Student: The target is the putative regulatory protein Pmob_0099 from Petrotogaceae, possibly one domain of it: MYGLINIGFGNIVVGDRVIAIVSPTSQPLKRLKEIAEQQGKLLEVNHGRKTRAFIITDSGHVIASAIQPETITNRFLQNYYDIEKVLDKIRKEVL

The starting binder is an antibody Fv: VH: EVQLQQSGTVLARPGASVKMSCEASGYSFTNSVSHWVKQRPGQGLEWIGAIIIRIGAPSYIQKFKGKAKLTAVTSTTSVYMELSSLTNEDSAVYYCTLFDIITGLHYWGQGTLVTVSA VL: EIVLTQSPVTLSVTPGDSVSLSCRASRDIDEYLHWFQQTSHESPRLLIKYADTLVSGIPSRFSGSGSGTDFTLSINSVETEDFGMYFCQQVNNLPLTFGGGTKLEIK

Predicted starting complex, target first:
Amino acid sequence: MYGLINIGFGNIVVGDRVIAIVSPTSQPLKRLKEIAEQQGKLLEVNHGRKTRAFIITDSGHVIASAIQPETITNRFLQNYYDIEKVLDKIRKEVL
Amino acid sequence: EVQLQQSGTVLARPGASVKMSCEASGYSFTNSVSHWVKQRPGQGLEWIGAIIIRIGAPSYIQKFKGKAKLTAVTSTTSVYMELSSLTNEDSAVYYCTLFDIITGLHYWGQGTLVTVSA
Amino acid sequence: EIVLTQSPVTLSVTPGDSVSLSCRASRDIDEYLHWFQQTSHESPRLLIKYADTLVSGIPSRFSGSGSGTDFTLSINSVETEDFGMYFCQQVNNLPLTFGGGTKLEIK
């Protein structure tokens, strides 16, 4: 549905496995990062730069990215439209 | 069939905030993107932004960043838009829409009229 | 931000006339343009998606054409229910944008 999403530095996440994109500024989010780290599910793909977003997956992984949350959201939305364009062509051919 | 029911008319004073709702009925709400559109009386359509419902992730046109806030609640199949620091220029009809990528169908709510007056 | 310029602003016609409405994009948007109709006191409805695809349930007198930057909505033999506002919308790039609209009115 959302395909593959670039999350910075050539790293890719499966968009359909993402359940949240959040800003790193709150105390509950620090706890979520800590829990994921304890479970071996914290992935840091910020390459030493300031974390701008946490991407939460349905597997419980927490991915720290240097990309702003809205930028990642726009990539989801663009993929969503690109996929619908393909689906629309397929619907026309089947009919 | 998806139907979108928007909350009722809002009368507000300048400087206030308003939160309006859009409740969906039907299947596949969480797999959809909700778009919001402004229309001032006798004028054209203005895209405000969109929210990816499953993720709760919004995106806005620059003009509405800091003015509009979109949120989604999947348990009630609802999307909300909050407008802050209201002025007379915010007096408009606000439409919620829902696009279902699987079916390719577009749904429009009936609109919420917001009137801002001193 | 992609700007859509619709012309004419107002088009006065008699029922039975055939008309064409123009939408021009500030840059290439391929075929990714929708056309909407809005009659008084109602929500807009989608007529044509992706420049030329007629939406199910829309009368066949409506058609769309164009690609790149120049797009046309055609109404063959205007009926009285067709009077109202027509908007184009590009869906090629975020932010999504609308044209300013064309008013189709009775002469």

Where do they meet?

Tutor: Mostly along a helical stretch of the target, from Glu70 to Lys92. The heavy chain covers target Phe76, Leu77 and Tyr80, and its CDR-H2 loop reaches the strand around target Ile19. The light chain faces the charged end, including target Glu84, Lys85 and Asp88. Numbering is sequential along each chain, and residues called heavy or light are the binder's. All structures and binding changes here are a model's predictions for each variant, not measurements.

Student: What happens with heavy Pro58→Thr and light Val91→Asn?

Tutor: Predicted affinity increases, and this design becomes the running best. In CDR-L3, light Asn91 rests against target Tyr81, which valine only grazes, while heavy position 58 stays peripheral. Light Tyr32 also meets that tyrosine and light Asp30 gains a salt bridge to target Lys85, though two heavy-chain hydrogen bonds disappear. A better seated light chain may explain the gain, but neither substitution is isolated.

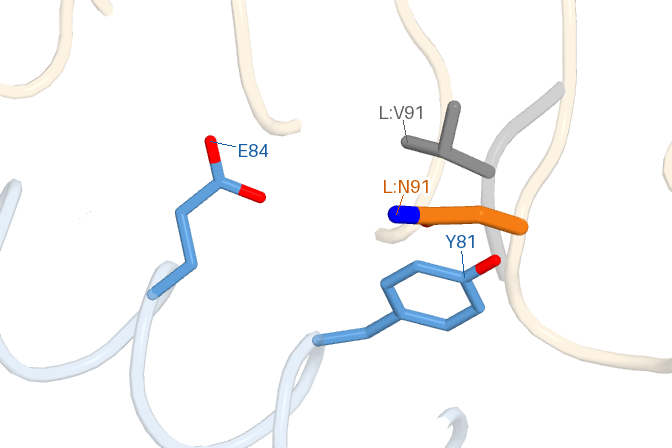
Light Val91→Asn beside target Tyr81 and Glu84, with the old side chain gray, the new one orange and target residues blue. Dashes in these pictures mark polar contacts in a single prediction; some don't hold up in repeat predictions, and the text doesn't count them.

Student: And heavy Ile52→Tyr with heavy Ile102→Trp?

Tutor: The design is predicted to bind far worse. In the running best, heavy Ile52 nestles against target Tyr2, Phe76 and Leu77, and heavy Ile102 touches target Met1. The larger rings may not fit, but the variant cannot be placed reliably, so its contacts are unknown.

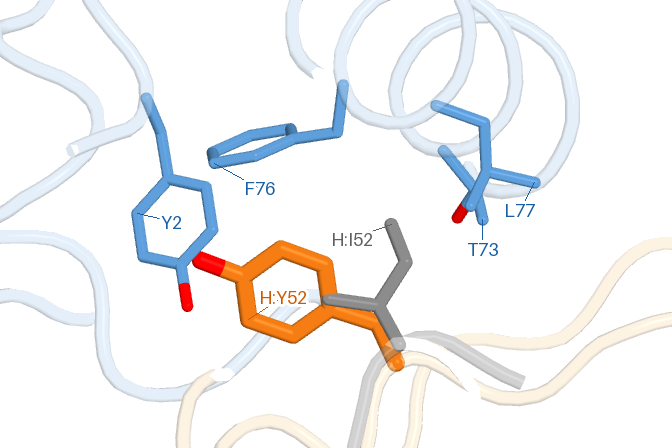
Heavy Ile52→Tyr with target Tyr2, Thr73, Phe76 and Leu77.

Student: What about heavy Ile102→Ser and light Leu94→Met?

Tutor: Predicted affinity holds roughly steady, so neither is kept. Serine gives up the CDR-H3 contact with target Met1, which suggests that contact is dispensable. Methionine, hydrophobic like leucine, covers the same target Asn74 and Leu77.

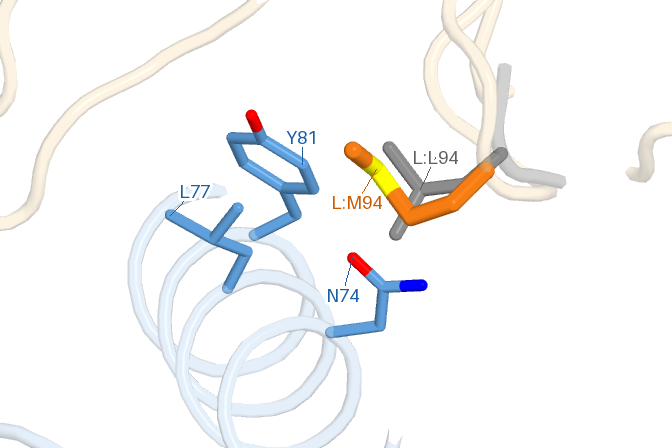
Light Leu94→Met near target Asn74, Leu77 and Tyr81.

Student: How do heavy Ile55→Met and light Asn91→Leu fare?

Tutor: They are predicted to bind about as well as the running best, which stays. Methionine retains isoleucine's contacts with target Val18, Ile19, Ile21 and Phe76 and adds Ala20. Light Leu91 still lies against target Tyr81, so that contact does not seem to require asparagine's amide.

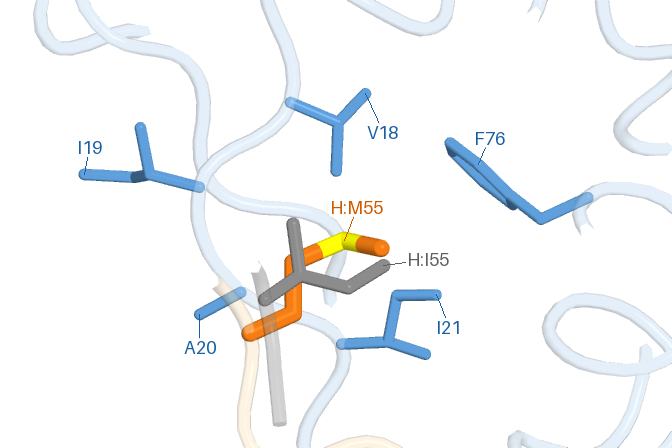
Heavy Ile55→Met with target Val18 through Ile21 and Phe76.

Student: What do heavy His106→Lys and light Tyr50→Asp do?

Tutor: Predicted affinity decreases sharply. Both original residues hydrogen-bond to target Glu84, and the tyrosine, in CDR-L2, also lies across target Glu84 and Lys85. The new lysine finds no lasting partner, while the aspartate puts negative charge beside target Asp88. Lost bonds, lost ring surface and repulsion could all contribute.

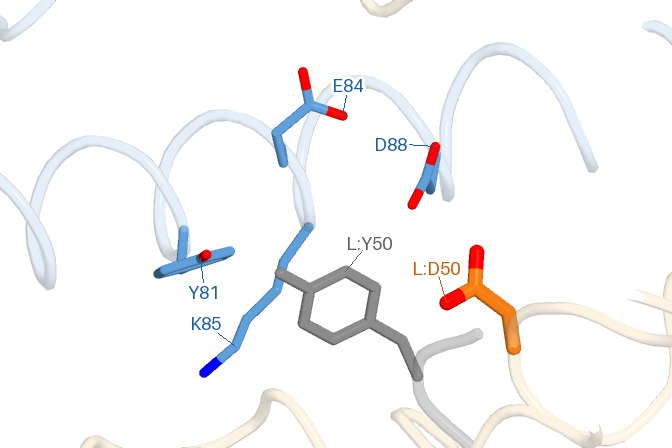
Light Tyr50→Asp among target Tyr81, Glu84, Lys85 and Asp88.

Student: And heavy Ile52→Val alone?

Tutor: It is predicted to bind far more weakly. Valine is just one carbon smaller, yet it keeps only target Leu77 and loses Tyr2 and Phe76. This CDR-H2 position apparently needs isoleucine's reach to span the hydrophobic patch. The earlier tyrosine design hints at an upper size limit too, though it carries a second substitution.

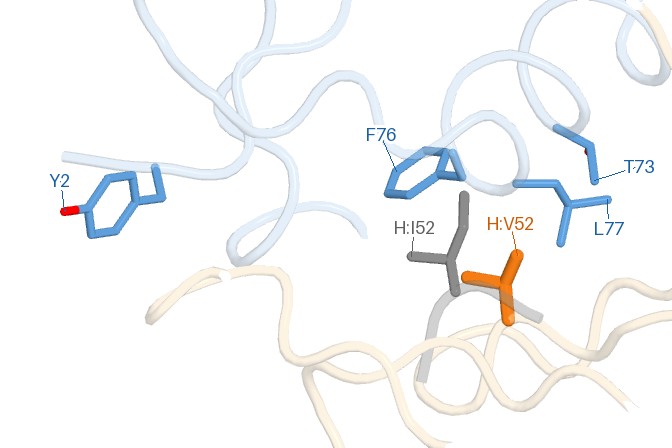
Heavy Ile52→Val with target Tyr2, Thr73, Phe76 and Leu77.

Student: What comes of heavy His35→Val with heavy Asp100→Phe?

Tutor: A large decrease in predicted affinity. In the running best, the histidine only brushes target Tyr81, and the aspartate only brushes target Tyr80. The variant has no dependable modelled arrangement, and those faint contacts do not explain the loss.

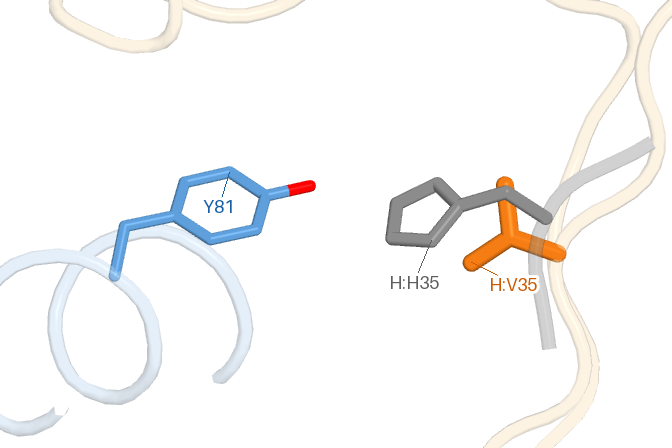
Heavy His35→Val near target Tyr81, with the variant laid onto the earlier design's pose.

Student: How about heavy Asn31→Asp and heavy Ile101→Val?

Tutor: Predicted binding is essentially unchanged, and neither carries forward. Heavy position 31, in CDR-H1, goes from skimming target Met1 to having no stable contact. Heavy Val101 keeps target Met1 and Tyr80 and adds Tyr2, so the smaller side chain appears sufficient here.

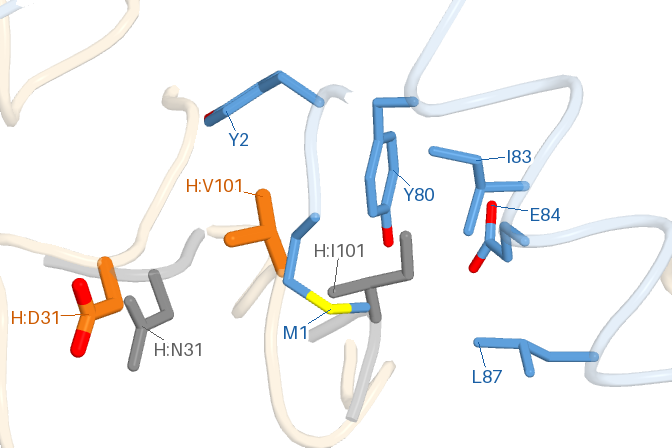
Heavy Ile101→Val and Asn31→Asp, with target residues including Met1, Tyr2 and Tyr80.

Student: And heavy Phe99→Glu?

Tutor: This design is predicted to bind more tightly and becomes the running best. Phenylalanine at this CDR-H3 position hardly reaches target Tyr80, whereas glutamate lies against it and hydrogen-bonds to it. Heavy His35 also regains its hydrogen bond to target Tyr81. Carboxylates are good partners for tyrosine hydroxyls, and the added bonds seem to outweigh the nearby like charge of target Glu84.

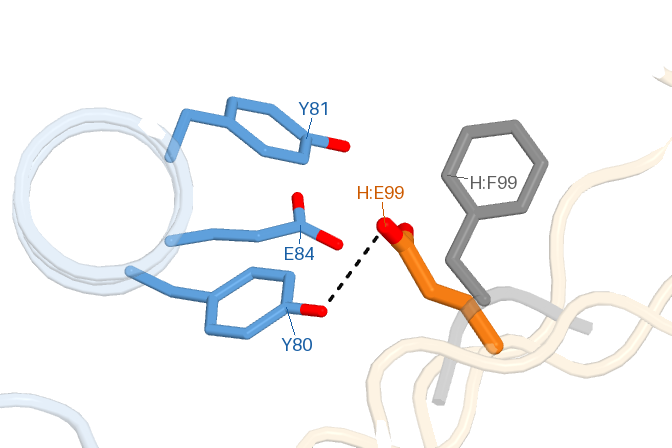
Heavy Phe99→Glu beside target Tyr80, Tyr81 and Glu84.

Student: What does light Asp52→Ser do?

Tutor: Predicted affinity hardly moves, so aspartate stays. Its salt bridges to target Lys89 and Lys92 give way to a serine hydrogen bond with Lys92. Exposed salt bridges often contribute little net energy, and a new backbone bond between heavy Ile101 and target Met1 may also compensate.

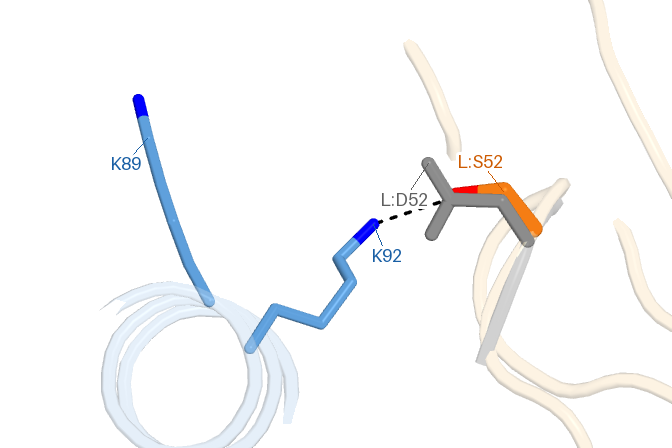
Light Asp52→Ser with target Lys89 and Lys92.

Student: What about heavy Arg54→Gly with light Asp30→Ser?

Tutor: The pair is predicted to bind worse. Arginine leans on target Asp16 and hydrogen-bonds to the backbone of target Val18, while glycine merely grazes target Ile19. Serine loses the salt bridge to target Lys85, although light Glu31 takes it over. That makes the missing arginine the likelier cause, without proving it.

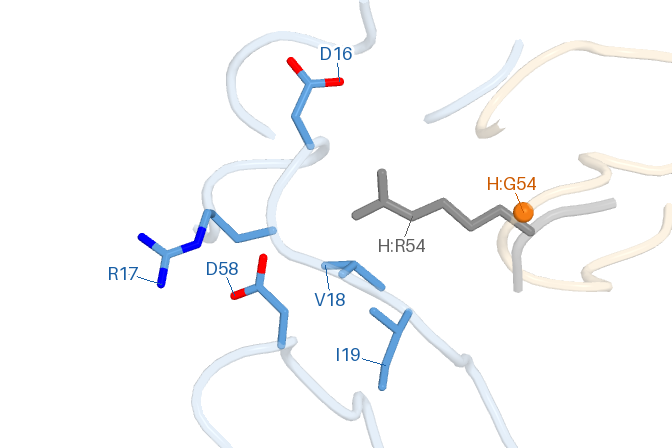
Heavy Arg54→Gly near target Asp16, Arg17, Val18 and Ile19.

Student: And heavy Ala57→Gly with light Thr53→Val?

Tutor: Predicted affinity increases, and both join the running best. Light Val53 trades threonine's hydrogen bond to target Asp88 for broader contact with Asp88, Lys89 and Lys92, plausibly using the lysines' hydrocarbon stems. Heavy Gly57 largely withdraws from target Thr73, while nearby heavy Ile55 gains a backbone-to-backbone hydrogen bond with target Ile21. Glycine may let the loop settle against the strand, but the credit cannot be divided.

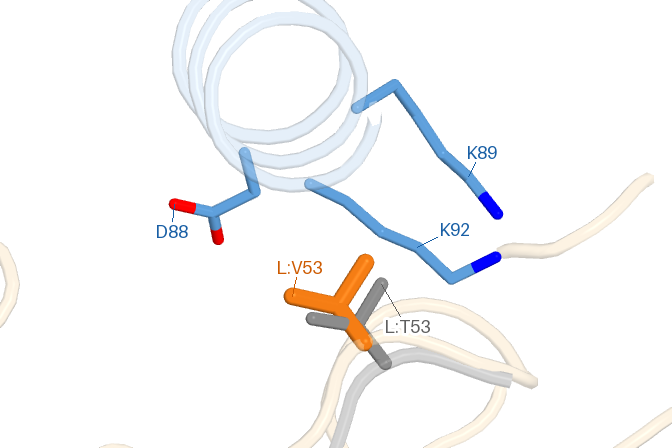
Light Thr53→Val beside target Asp88, Lys89 and Lys92.

Student: How does heavy Ile55→Trp fare?

Tutor: It is predicted to bind more weakly. Tryptophan keeps target Ala20, Ile21 and Phe76 and reaches Thr73, but loses Val18, Ile19 and the backbone bond to Ile21. Neighbouring heavy Arg54 also loses its hold on target Gly15 and Asp16. Since flexible methionine appears tolerated, the rigid, bulky ring probably displaces the loop.

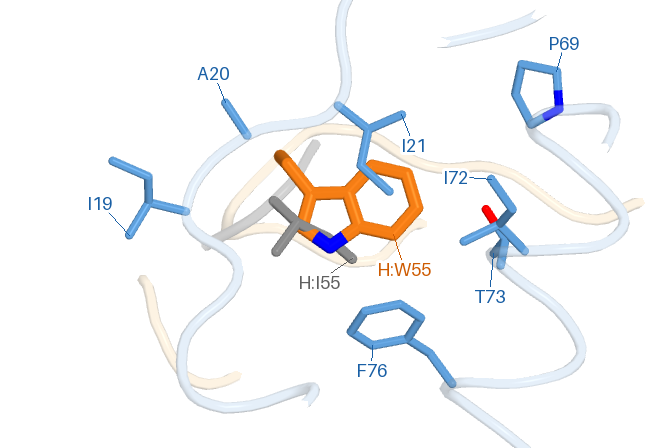
Heavy Ile55→Trp with target residues including Ile19, Ala20, Ile21, Thr73 and Phe76.

Student: What happens with heavy Ile101→Val and light Leu94→Phe?

Tutor: Predicted affinity stays level, and the running best stands. Valine touches target Tyr2 and Tyr80 just as isoleucine does. Phenylalanine preserves leucine's contacts with target Asn74 and Leu77 and adds Tyr81, with no evident net benefit.

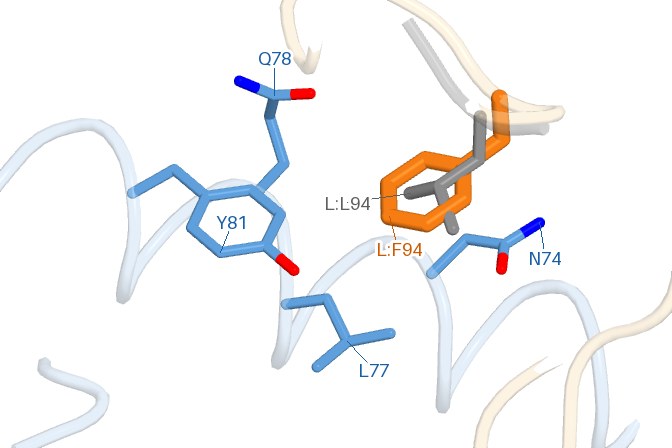
Light Leu94→Phe among target Asn74, Leu77, Gln78 and Tyr81.

Student: And heavy Arg54→Lys with light Leu96→Thr?

Tutor: The design is predicted to bind about equally well and is not adopted. Arginine contacts target Tyr2 and Asp16 and bonds to the backbone of Gly15 and Val18; lysine bonds to the backbone of Asp16 instead. Either positively charged donor seems to serve. Light position 96 loses only a glancing contact with target Tyr81.

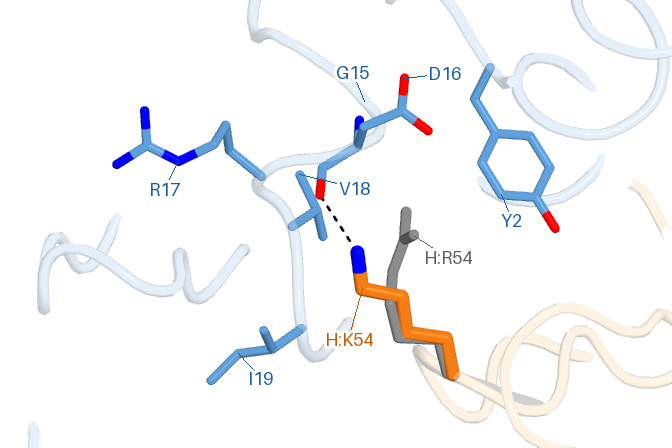
Heavy Arg54→Lys with target Tyr2 and Gly15 through Ile19.

Student: What about heavy Arg54→Phe and light Val53→Lys?

Tutor: Predicted affinity decreases. Phenylalanine rests on target Ile19 but cannot replace arginine's hydrogen bonds, consistent with the glycine and lysine designs. Light Lys53 keeps only target Lys92, losing Asp88 and Lys89, and brings positive charge toward those lysines. Either substitution could be responsible.

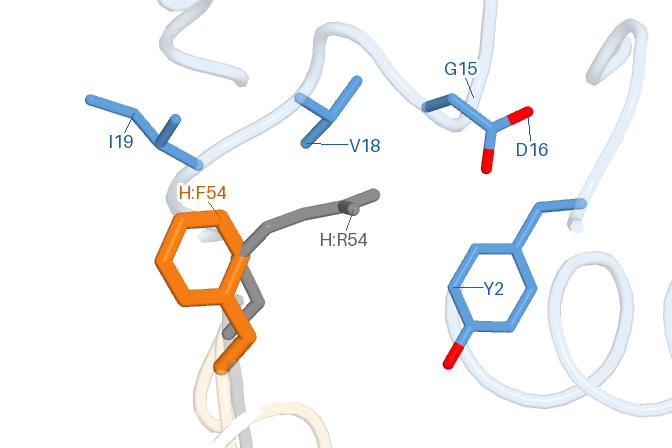
Heavy Arg54→Phe near target Tyr2, Gly15, Asp16, Val18 and Ile19.

Student: What does heavy Thr58→Val do?

Tutor: It leaves predicted binding much the same, so threonine remains. These similarly shaped residues both just skim target Glu70 and Thr73, suggesting the hydroxyl matters little.

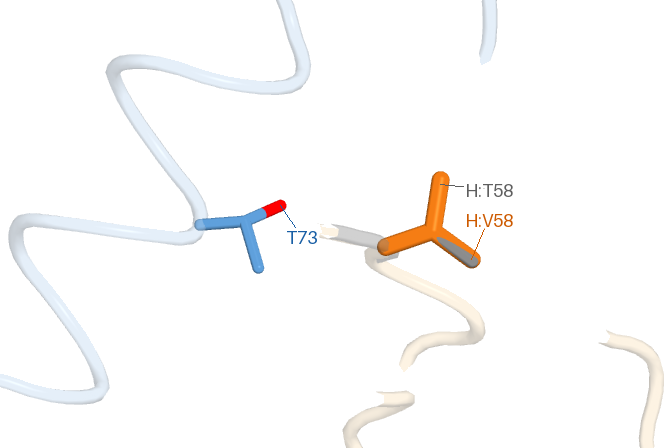
Heavy Thr58→Val beside target Thr73.

Student: And light Leu94→Met alone?

Tutor: There is no appreciable change in predicted affinity, and leucine stays. Methionine again covers target Asn74 and Leu77. Together with the phenylalanine design, this suggests the position accepts several sizeable hydrophobic side chains.

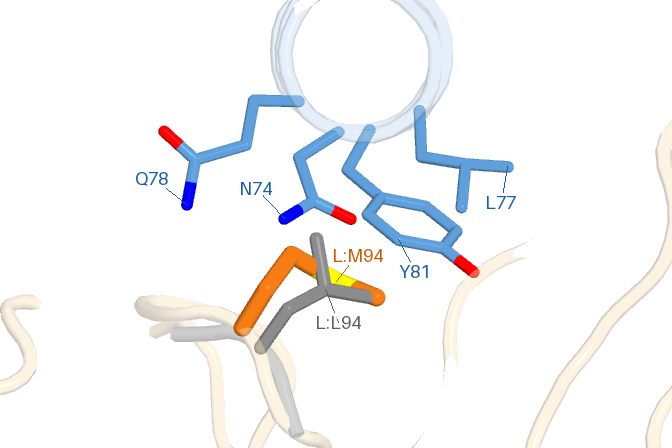
Light Leu94→Met with target Asn74, Leu77, Gln78 and Tyr81.

Student: Which design is best overall?

Tutor: The one combining heavy Ala57→Gly, Pro58→Thr and Phe99→Glu with light Thr53→Val and Val91→Asn. It is predicted to bind far better than the start, and its interface is modelled with confidence.

Its sequence is: VH: EVQLQQSGTVLARPGASVKMSCEASGYSFTNSVSHWVKQRPGQGLEWIGAIIIRIGGTSYIQKFKGKAKLTAVTSTTSVYMELSSLTNEDSAVYYCTLEDIITGLHYWGQGTLVTVSA VL: EIVLTQSPVTLSVTPGDSVSLSCRASRDIDEYLHWFQQTSHESPRLLIKYADVLVSGIPSRFSGSGSGTDFTLSINSVETEDFGMYFCQQNNNLPLTFGGGTKLEIK

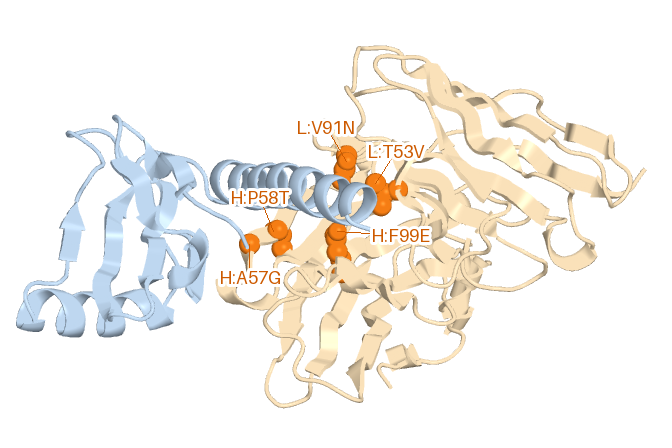
The whole final complex, with the target pale blue, the binder pale orange and side chains that differ from the start as orange spheres.

Student: So what does this target want from a binder?

Tutor: The predictions favor a closely fitted CDR-H2. That means isoleucine at heavy 52 against target Tyr2, Phe76 and Leu77, isoleucine or methionine at heavy 55 along the target's strand, and arginine or lysine at heavy 54 to bond with the backbone around target Asp16.

Along the helix, they favor glutamate at heavy 99 for target Tyr80, the only gain traced to a single substitution, with heavy His35 and light Asn91 meeting target Tyr81. At the charged end, they favor light Tyr50 across target Glu84 and Lys85, with acidic light-chain neighbours facing the target's lysines. Light Val53 and heavy Gly57 are favored as a pair. Heavy 58, heavy 101 and light 94 tolerate conservative replacements.

The predictions argue most directly against shortening heavy Ile52 or placing tryptophan at heavy 55. Paired substitutions also caution against a ring at heavy 52, removing the donor at heavy 54, aspartate at light 50, lysine at light 53, and replacing heavy His35 and Asp100 together with hydrophobic residues.